Interviewer: The binder covers a mostly helical surface of a DUF86 domain-containing protein from Spirochaetaceae, where hydrophobic side chains lie among histidines and charged residues.

The target is: MMSNTLIKKSESLIRCLKRIEDKRPDSLDLLINDMDLQDIISVNLERAVQITVDMGAIIIAEKSLKPSNTMAGTFQVLANEEIISIDLAKKLQSSVGFRNISVHEYNSIDWELVFDLIHHHLCNFKEFLKSVLV

The starting nanobody is: EVQLVESGGGLVQAGGSLRLSCAASGSISSNNSMGWYRQAPGKQRVVVASISTSGSTVYSNSVKGRFTISRDNAKNTVYLQMNSLKPEDTAVYYCWLLQGWLNRYWGQGTQVTVSS

Structure prediction before any mutation:
Amino acid sequence: MMSNTLIKKSESLIRCLKRIEDKRPDSLDLLINDMDLQDIISVNLERAVQITVDMGAIIIAEKSLKPSNTMAGTFQVLANEEIISIDLAKKLQSSVGFRNISVHEYNSIDWELVFDLIHHHLCNFKEFLKSVLV
Amino acid sequence: EVQLVESGGGLVQAGGSLRLSCAASGSISSNNSMGWYRQAPGKQRVVVASISTSGSTVYSNSVKGRFTISRDNAKNTVYLQMNSLKPEDTAVYYCWLLQGWLNRYWGQGTQVTVSS
Repeated sequence: MMSNTLIKKSESLIRCLKRIEDKRPDSLDLLINDMDLQDIISVNLERAVQITVDMGAIIIAEKSLKPSNTMAGTFQVLANEEIISIDLAKKLQSSVGFRNISVHEYNSIDWELVFDLIHHHLCNFKEFLKSVLV
Repeated sequence: EVQLVESGGGLVQAGGSLRLSCAASGSISSNNSMGWYRQAPGKQRVVVASISTSGSTVYSNSVKGRFTISRDNAKNTVYLQMNSLKPEDTAVYYCWLLQGWLNRYWGQGTQVTVSS
């Protein structure tokens, strides 16, 4: 049974993904040359990662599991309990790495990498939703 | 660790065709994307095409209708069928693979030269 807090977080994640999908450009040149677009995409990617961590923490608390002190460790707990696959956990842990870079070193963001992420790797979040909303 | 091996480049007359292949080996996750960038002399590297393990594709406007990207997930191999080649397609073509959010790998590149 899914809590009201978890449902609201899942709706927020879905909105972030839709915002990225609606705004993502068809060419890398459009992304590199449009700072407003860069801001929209990076903020919504950062939010998607954070919401996914928050949902993991809620699930851990609701199941009375031992919490992790780190964002990435949250996904390891979920994988250890077979709530998500080990492969999905590794991908979500990697997304925390991206979020940490984008928050602290915005000028170091690799927009070629972001272009590929928004076209091919948003499915990681959708897979997470499928795993936890059953 | 992942290694990428490109093949299929070469010299071809305008209007001709080439098929590039790129085989990935090593620790490859079940969900990844692969694709091709190209870099002409003195120019920045630009996207050509990419494809996810689910079959979703992206093409640059300059190659749509002429190039087709495909993949064999069992072999972790991506293919680029290049038809109706033009001299402006002359470049080094780089294969790449992305798994997770930070693990991007590049091949050494293969030269494609389209003569007049």

How should I read your answers?

Designer: All structures and effects on binding are computed predictions, and none is a laboratory measurement. Numbering is sequential along each chain, without an antibody scheme. Each design mutates the reference, the best binder so far.

Interviewer: Ser33 in CDR1 rests against target His120 and hydrogen-bonds to His121. Is S33N likely to strengthen binding?

Designer: No, predicted binding is far weaker. No reliable pose emerges, perhaps because the larger amide cannot fit beside the histidines.

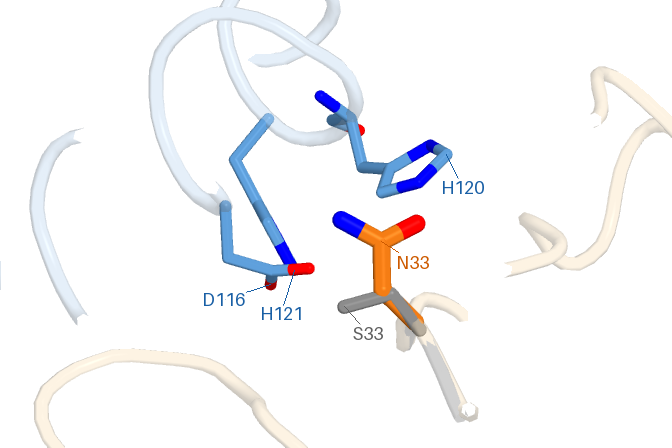
S33N laid onto the earlier pose, with the old side chain gray, the new one orange, and target Asp116, His120 and His121 blue. In every panel, a dashed line is a polar contact in that particular model; the discussion ignores those that don't recur across predictions.

Interviewer: Trp101 in CDR3 contacts target Leu45, Ser94, Ser95, Phe98, Leu117 and Phe125, and its backbone hydrogen-bonds to Ser94. Does W101Q leave affinity intact?

Designer: No, predicted affinity drops sharply, and the binder's placement becomes uncertain. A flexible, polar glutamine probably cannot replace a ring in this largely hydrophobic pocket.

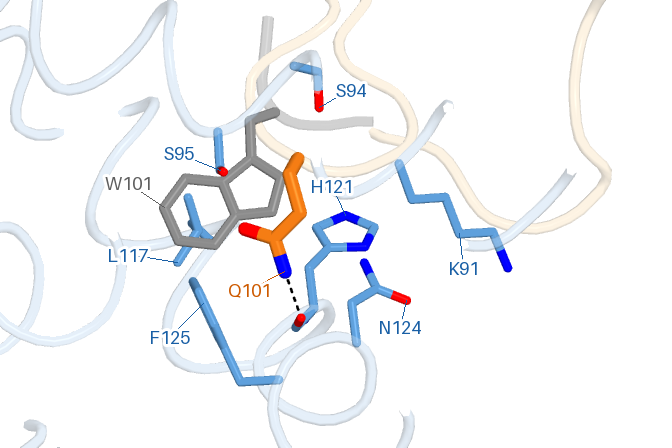
W101Q among target Ser94, Ser95, Leu117 and Phe125.

Interviewer: Leu102 in CDR3 lies against target Gly97 and Phe98, with another backbone hydrogen bond to Ser94. Can L102Y be regarded as beneficial?

Designer: No, it is predicted to be highly detrimental. There is no convincing pose, and tyrosine may be too bulky this close to the helix.

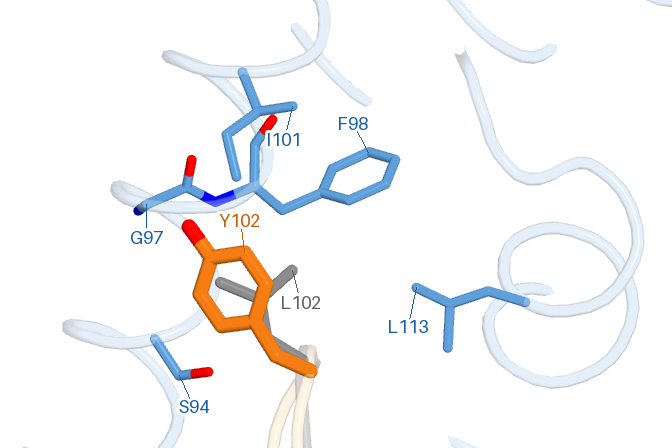
L102Y beside target Ser94, Gly97 and Phe98.

Interviewer: Asn32 in CDR1 only grazes target His121. True or false: N32P and the reference bind about equally?

Designer: False. It is predicted to bind far better and becomes the reference. Proline makes no lasting contact itself, but binder Ser30 gains a backbone hydrogen bond to target Lys91, binder Trp101 a hydrogen bond to target Asn124, and binder Leu102 contact with target Ile101. Proline restricts the backbone, so it may hold CDR1 in a favorable shape.

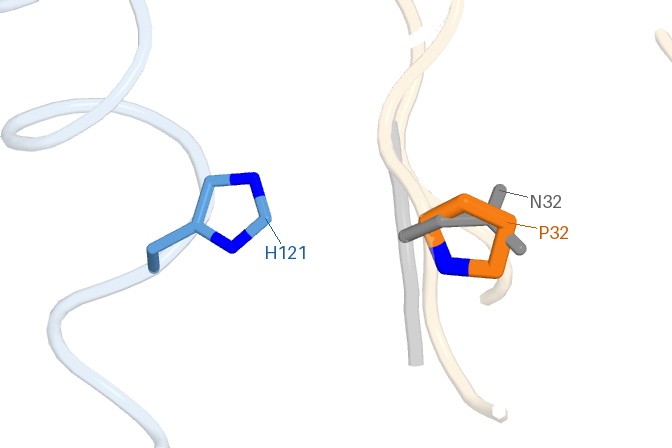
N32P near target His121.

Interviewer: Ser30 in CDR1 hydrogen-bonds to target Asp87 and Lys91, besides that backbone bond. Is S30T tolerated?

Designer: Yes, with predicted affinity about unchanged, so the reference stays. Threonine leans on target Asp87 without those bonds, and the packing may compensate.

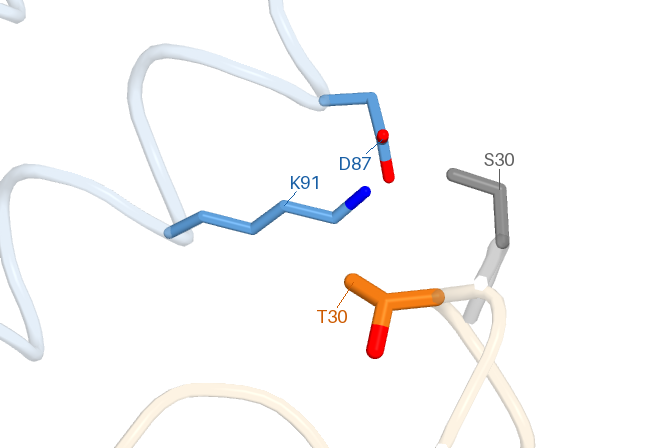
S30T beside target Asp87 and Lys91.

Interviewer: Binder Leu102 now touches target Gly97, Phe98 and Ile101 and still bonds to Ser94. Can I order L102V without worrying about binding?

Designer: No, binding is expected to drop. Only the contact with target Phe98 remains, suggesting that valine is too short to span this patch.

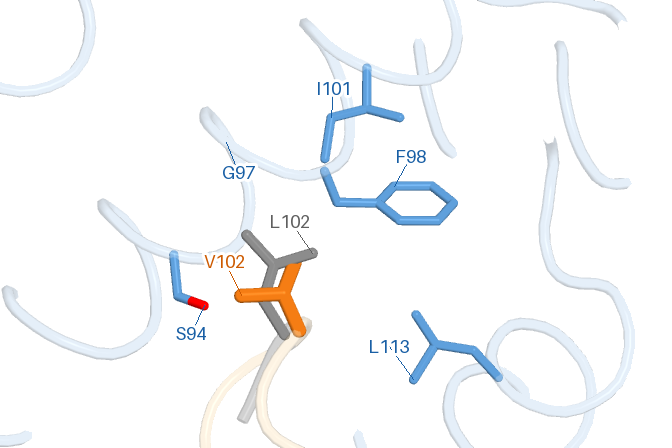
L102V with target Ser94, Gly97, Phe98 and Ile101.

Interviewer: Tyr59 in CDR2 just brushes target Asp26. Is Y59E likely to strengthen binding?

Designer: No, it is predicted to be neutral and is not kept. Glutamate finds no stable partner, and binder Ser30 loses its backbone bond to target Lys91. The position is probably too peripheral to matter much.

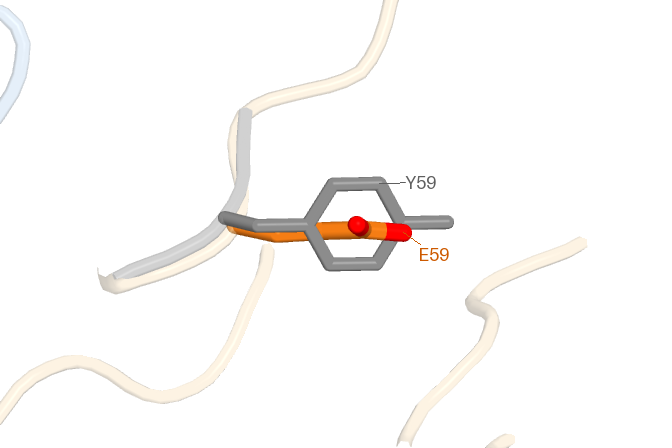
Y59E, with no target residue close enough to draw.

Interviewer: Asn31 in CDR1 lightly touches target Lys91 and His121. Does N31T leave affinity intact?

Designer: Yes, computed affinity is about the same, and the reference stands. Threonine packs against target Lys91 and hydrogen-bonds to it, while binder Ser30 loses its backbone bond to that lysine. The changes may cancel.

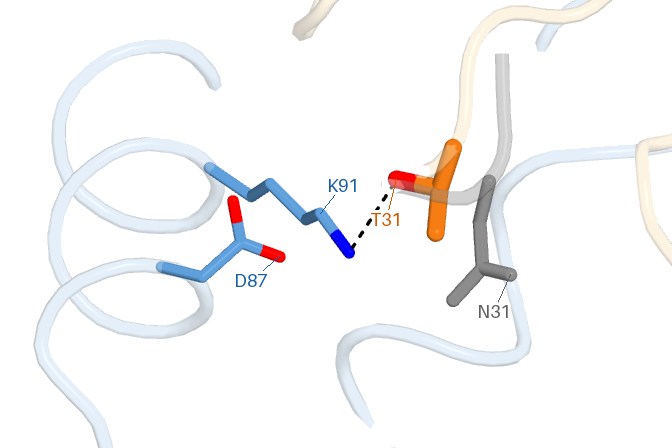
N31T near target Asp87 and Lys91.

Interviewer: Binder Trp101 still occupies its pocket, now also bonded to target Asn124. Can W101L be considered beneficial?

Designer: No, the predicted loss is large, with no dependable pose. Hydrophobicity alone seems insufficient, and the pocket probably needs a flat aromatic ring.

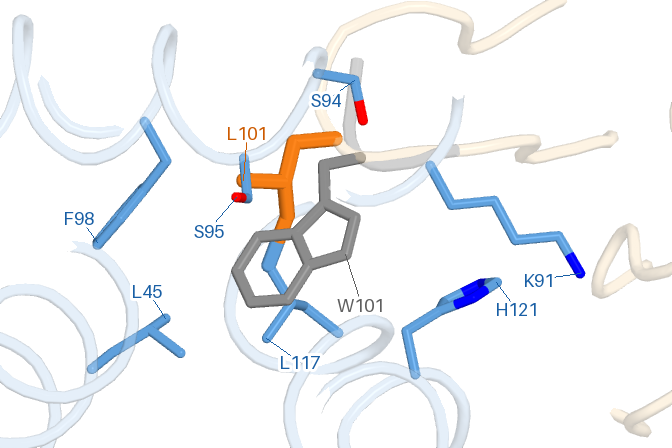
W101L among target Leu45, Ser94, Phe98 and Leu117.

Interviewer: W101F replaces the same tryptophan, which reaches target Leu45 and Phe98. True or false: this design and the reference bind about equally?

Designer: False. Predicted binding improves, and W101F joins N32P in the reference. Phenylalanine contacts target Lys91, Ser94, Ser95, Leu117, Asn124 and Phe125 and keeps the backbone bond, giving up Leu45, Phe98 and the hydrogen bond to Asn124. Binder Ser30 gains a backbone bond to target Asp87, while binder Leu102 leaves target Ile101. The smaller ring may seat more comfortably.

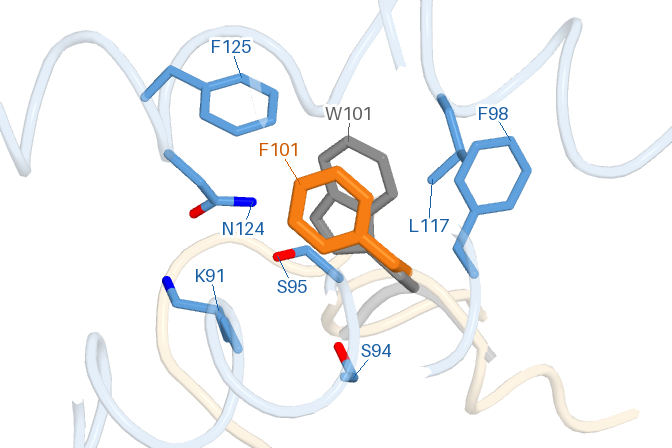
W101F among target Lys91, Ser94, Leu117, Asn124 and Phe125.

Interviewer: Binder Ser33 now hydrogen-bonds to target Asp116 and His121 and nestles against both His120 and His121. Is S33V tolerated?

Designer: No, modelled affinity falls steeply, and no clear pose forms. Valine adds a branch and lacks the hydroxyl. Together with asparagine's result, this suggests the site needs something both small and polar.

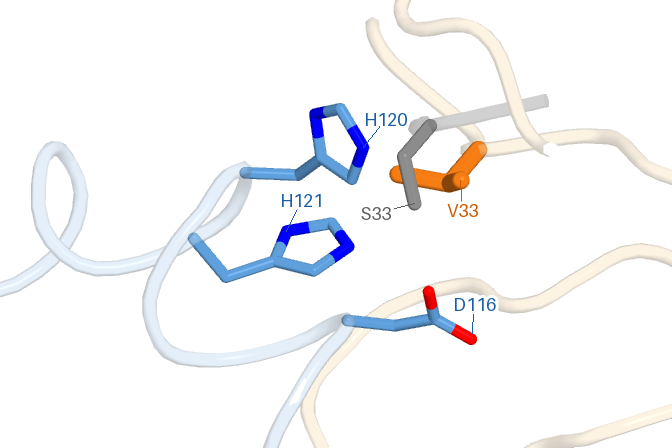
S33V beside target Asp116, His120 and His121.

Interviewer: Binder Phe101 sits against target Leu117, Asn124, Phe125 and their pocket neighbors. Can I order F101Y without risking binding?

Designer: No, predicted binding drops. Tyrosine keeps the contacts, touches target His121, and adds hydrogen bonds to that residue's backbone and to target Asn124. Binder Ser50 also packs against target His120. The contacts do not explain the loss, though stripping water from the hydroxyl may cost more than its bonds repay.

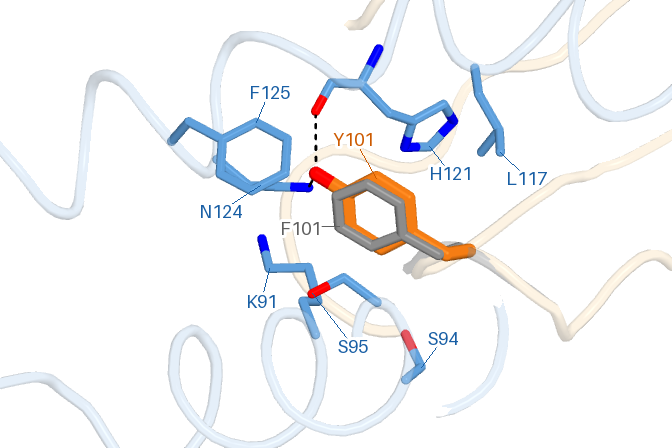
F101Y among target Leu117, His121, Asn124 and Phe125.

Interviewer: Ser52 in CDR2 rests on target His120. Is S52T likely to strengthen binding?

Designer: No, it is predicted to weaken it greatly. Threonine touches the same histidine, so the contacts offer no explanation. There may be little room for its extra methyl group.

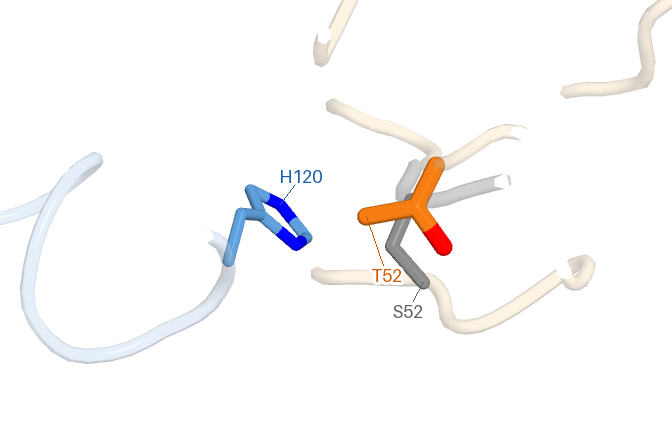
S52T beside target His120.

Interviewer: Ser56 in CDR2 scarcely reaches target His120. Does S56L preserve affinity?

Designer: Yes, predicted affinity holds, and the reference is unchanged. Leucine only skims target His119 and His120, probably burying too little surface to help.

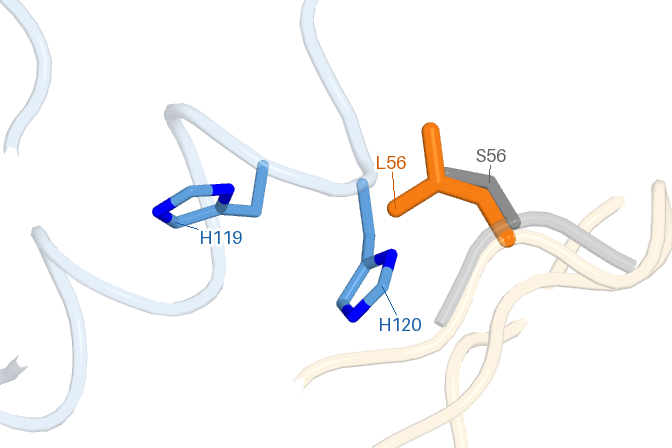
S56L near target His119 and His120.

Interviewer: Binder Ser30 now bonds to target Asp87 and Lys91 through both side chain and backbone. Can S30G be regarded as beneficial?

Designer: No, it is predicted to be detrimental. Glycine keeps only the backbone bond to target Asp87, although binder Leu102 regains target Ile101. Since threonine loses hydrogen bonds without a predicted penalty, the cause may be glycine's flexibility or its lack of a side chain to pack.

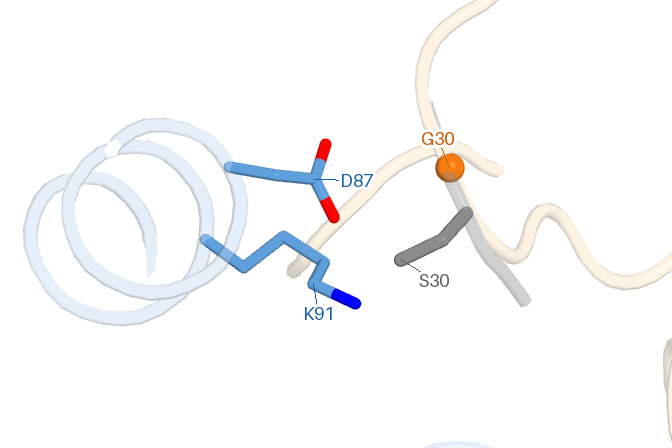
S30G beside target Asp87 and Lys91.

Interviewer: Val58 in CDR2 lies on target Phe115 and His119. True or false: V58L and the reference bind about equally?

Designer: False, it is predicted to bind worse. Leucine keeps both partners, and binder Val47 and Ser50 gain packing against target Phe115 and His120, respectively. However, binder Ser33 loses its bond to target Asp116, so the longer side chain may shift the binder unfavorably.

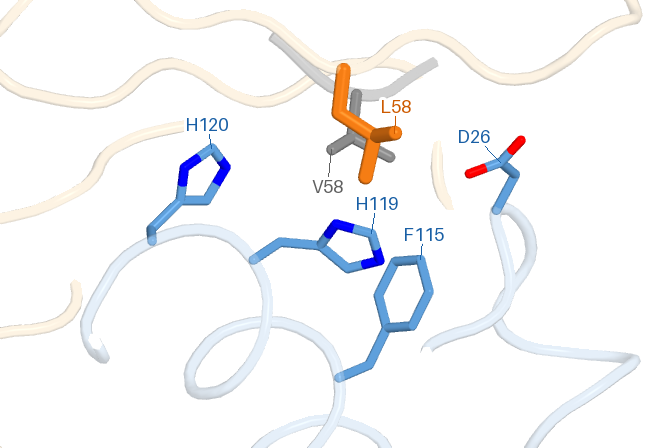
V58L with target Phe115, His119 and His120.

Interviewer: Binder Tyr59 still has only marginal contact with target Asp26. Is Y59F tolerated?

Designer: Yes, with about the same predicted affinity, so it is not adopted. Phenylalanine grazes the same residue, suggesting that the hydroxyl contributes little.

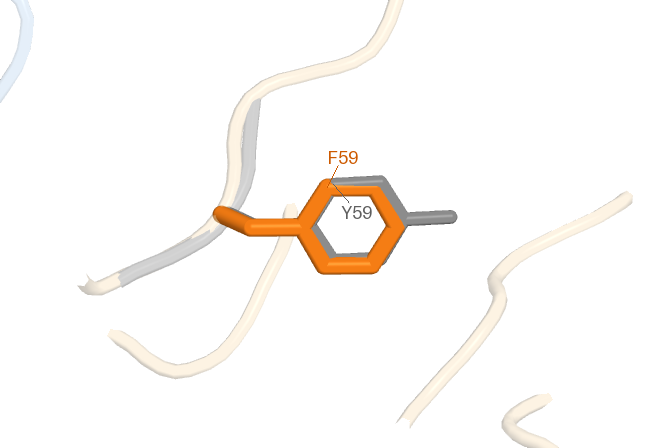
Y59F, with no target residue near enough to show.

Interviewer: Which design is best overall?

Designer: The one carrying N32P and W101F, which has a confidently modelled interface and is predicted to bind far better than the start.

Its sequence is: EVQLVESGGGLVQAGGSLRLSCAASGSISSNPSMGWYRQAPGKQRVVVASISTSGSTVYSNSVKGRFTISRDNAKNTVYLQMNSLKPEDTAVYYCWLLQGFLNRYWGQGTQVTVSS

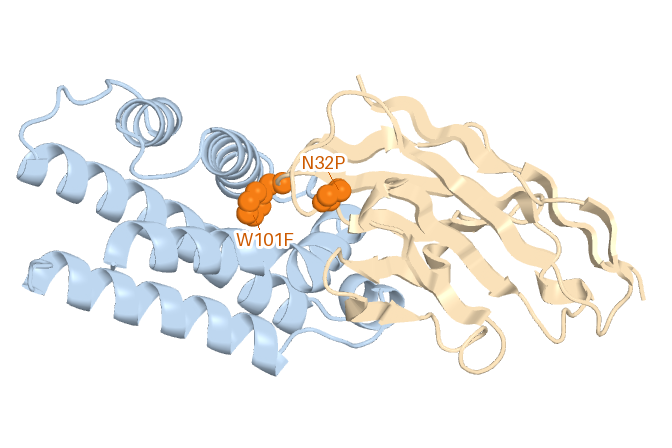
The final complex, with the target pale blue, the binder pale orange, and the N32P and W101F side chains as orange spheres.

Interviewer: What does this target want from a binder?

Designer: In CDR3, the predictions favor an aromatic ring at binder position 101, preferably phenylalanine, against target Leu117 and Phe125, and leucine at 102 over target Gly97 and Phe98. Around target His119, His120 and His121, they favor compact binder residues: serines at 33 and 52 and valine at 58. In CDR1, they favor proline at 32, probably for loop shape, and serine or threonine at 30.

Binder Arg45 and Arg104 form salt bridges with target Glu112 and Asp110, respectively, and binder Tyr37, Val47, Trp96 and Leu98 add packing, but no mutation tests them. Binder positions 31, 56 and 59 accept the substitutions tried without predicted gain.

The predictions argue against removing the binder's ring at 101 or giving it a hydroxyl, using valine or tyrosine at 102, placing glycine at 30, and adding bulk at 33, 52 or 58. Fit appears to matter more here than additional contacts.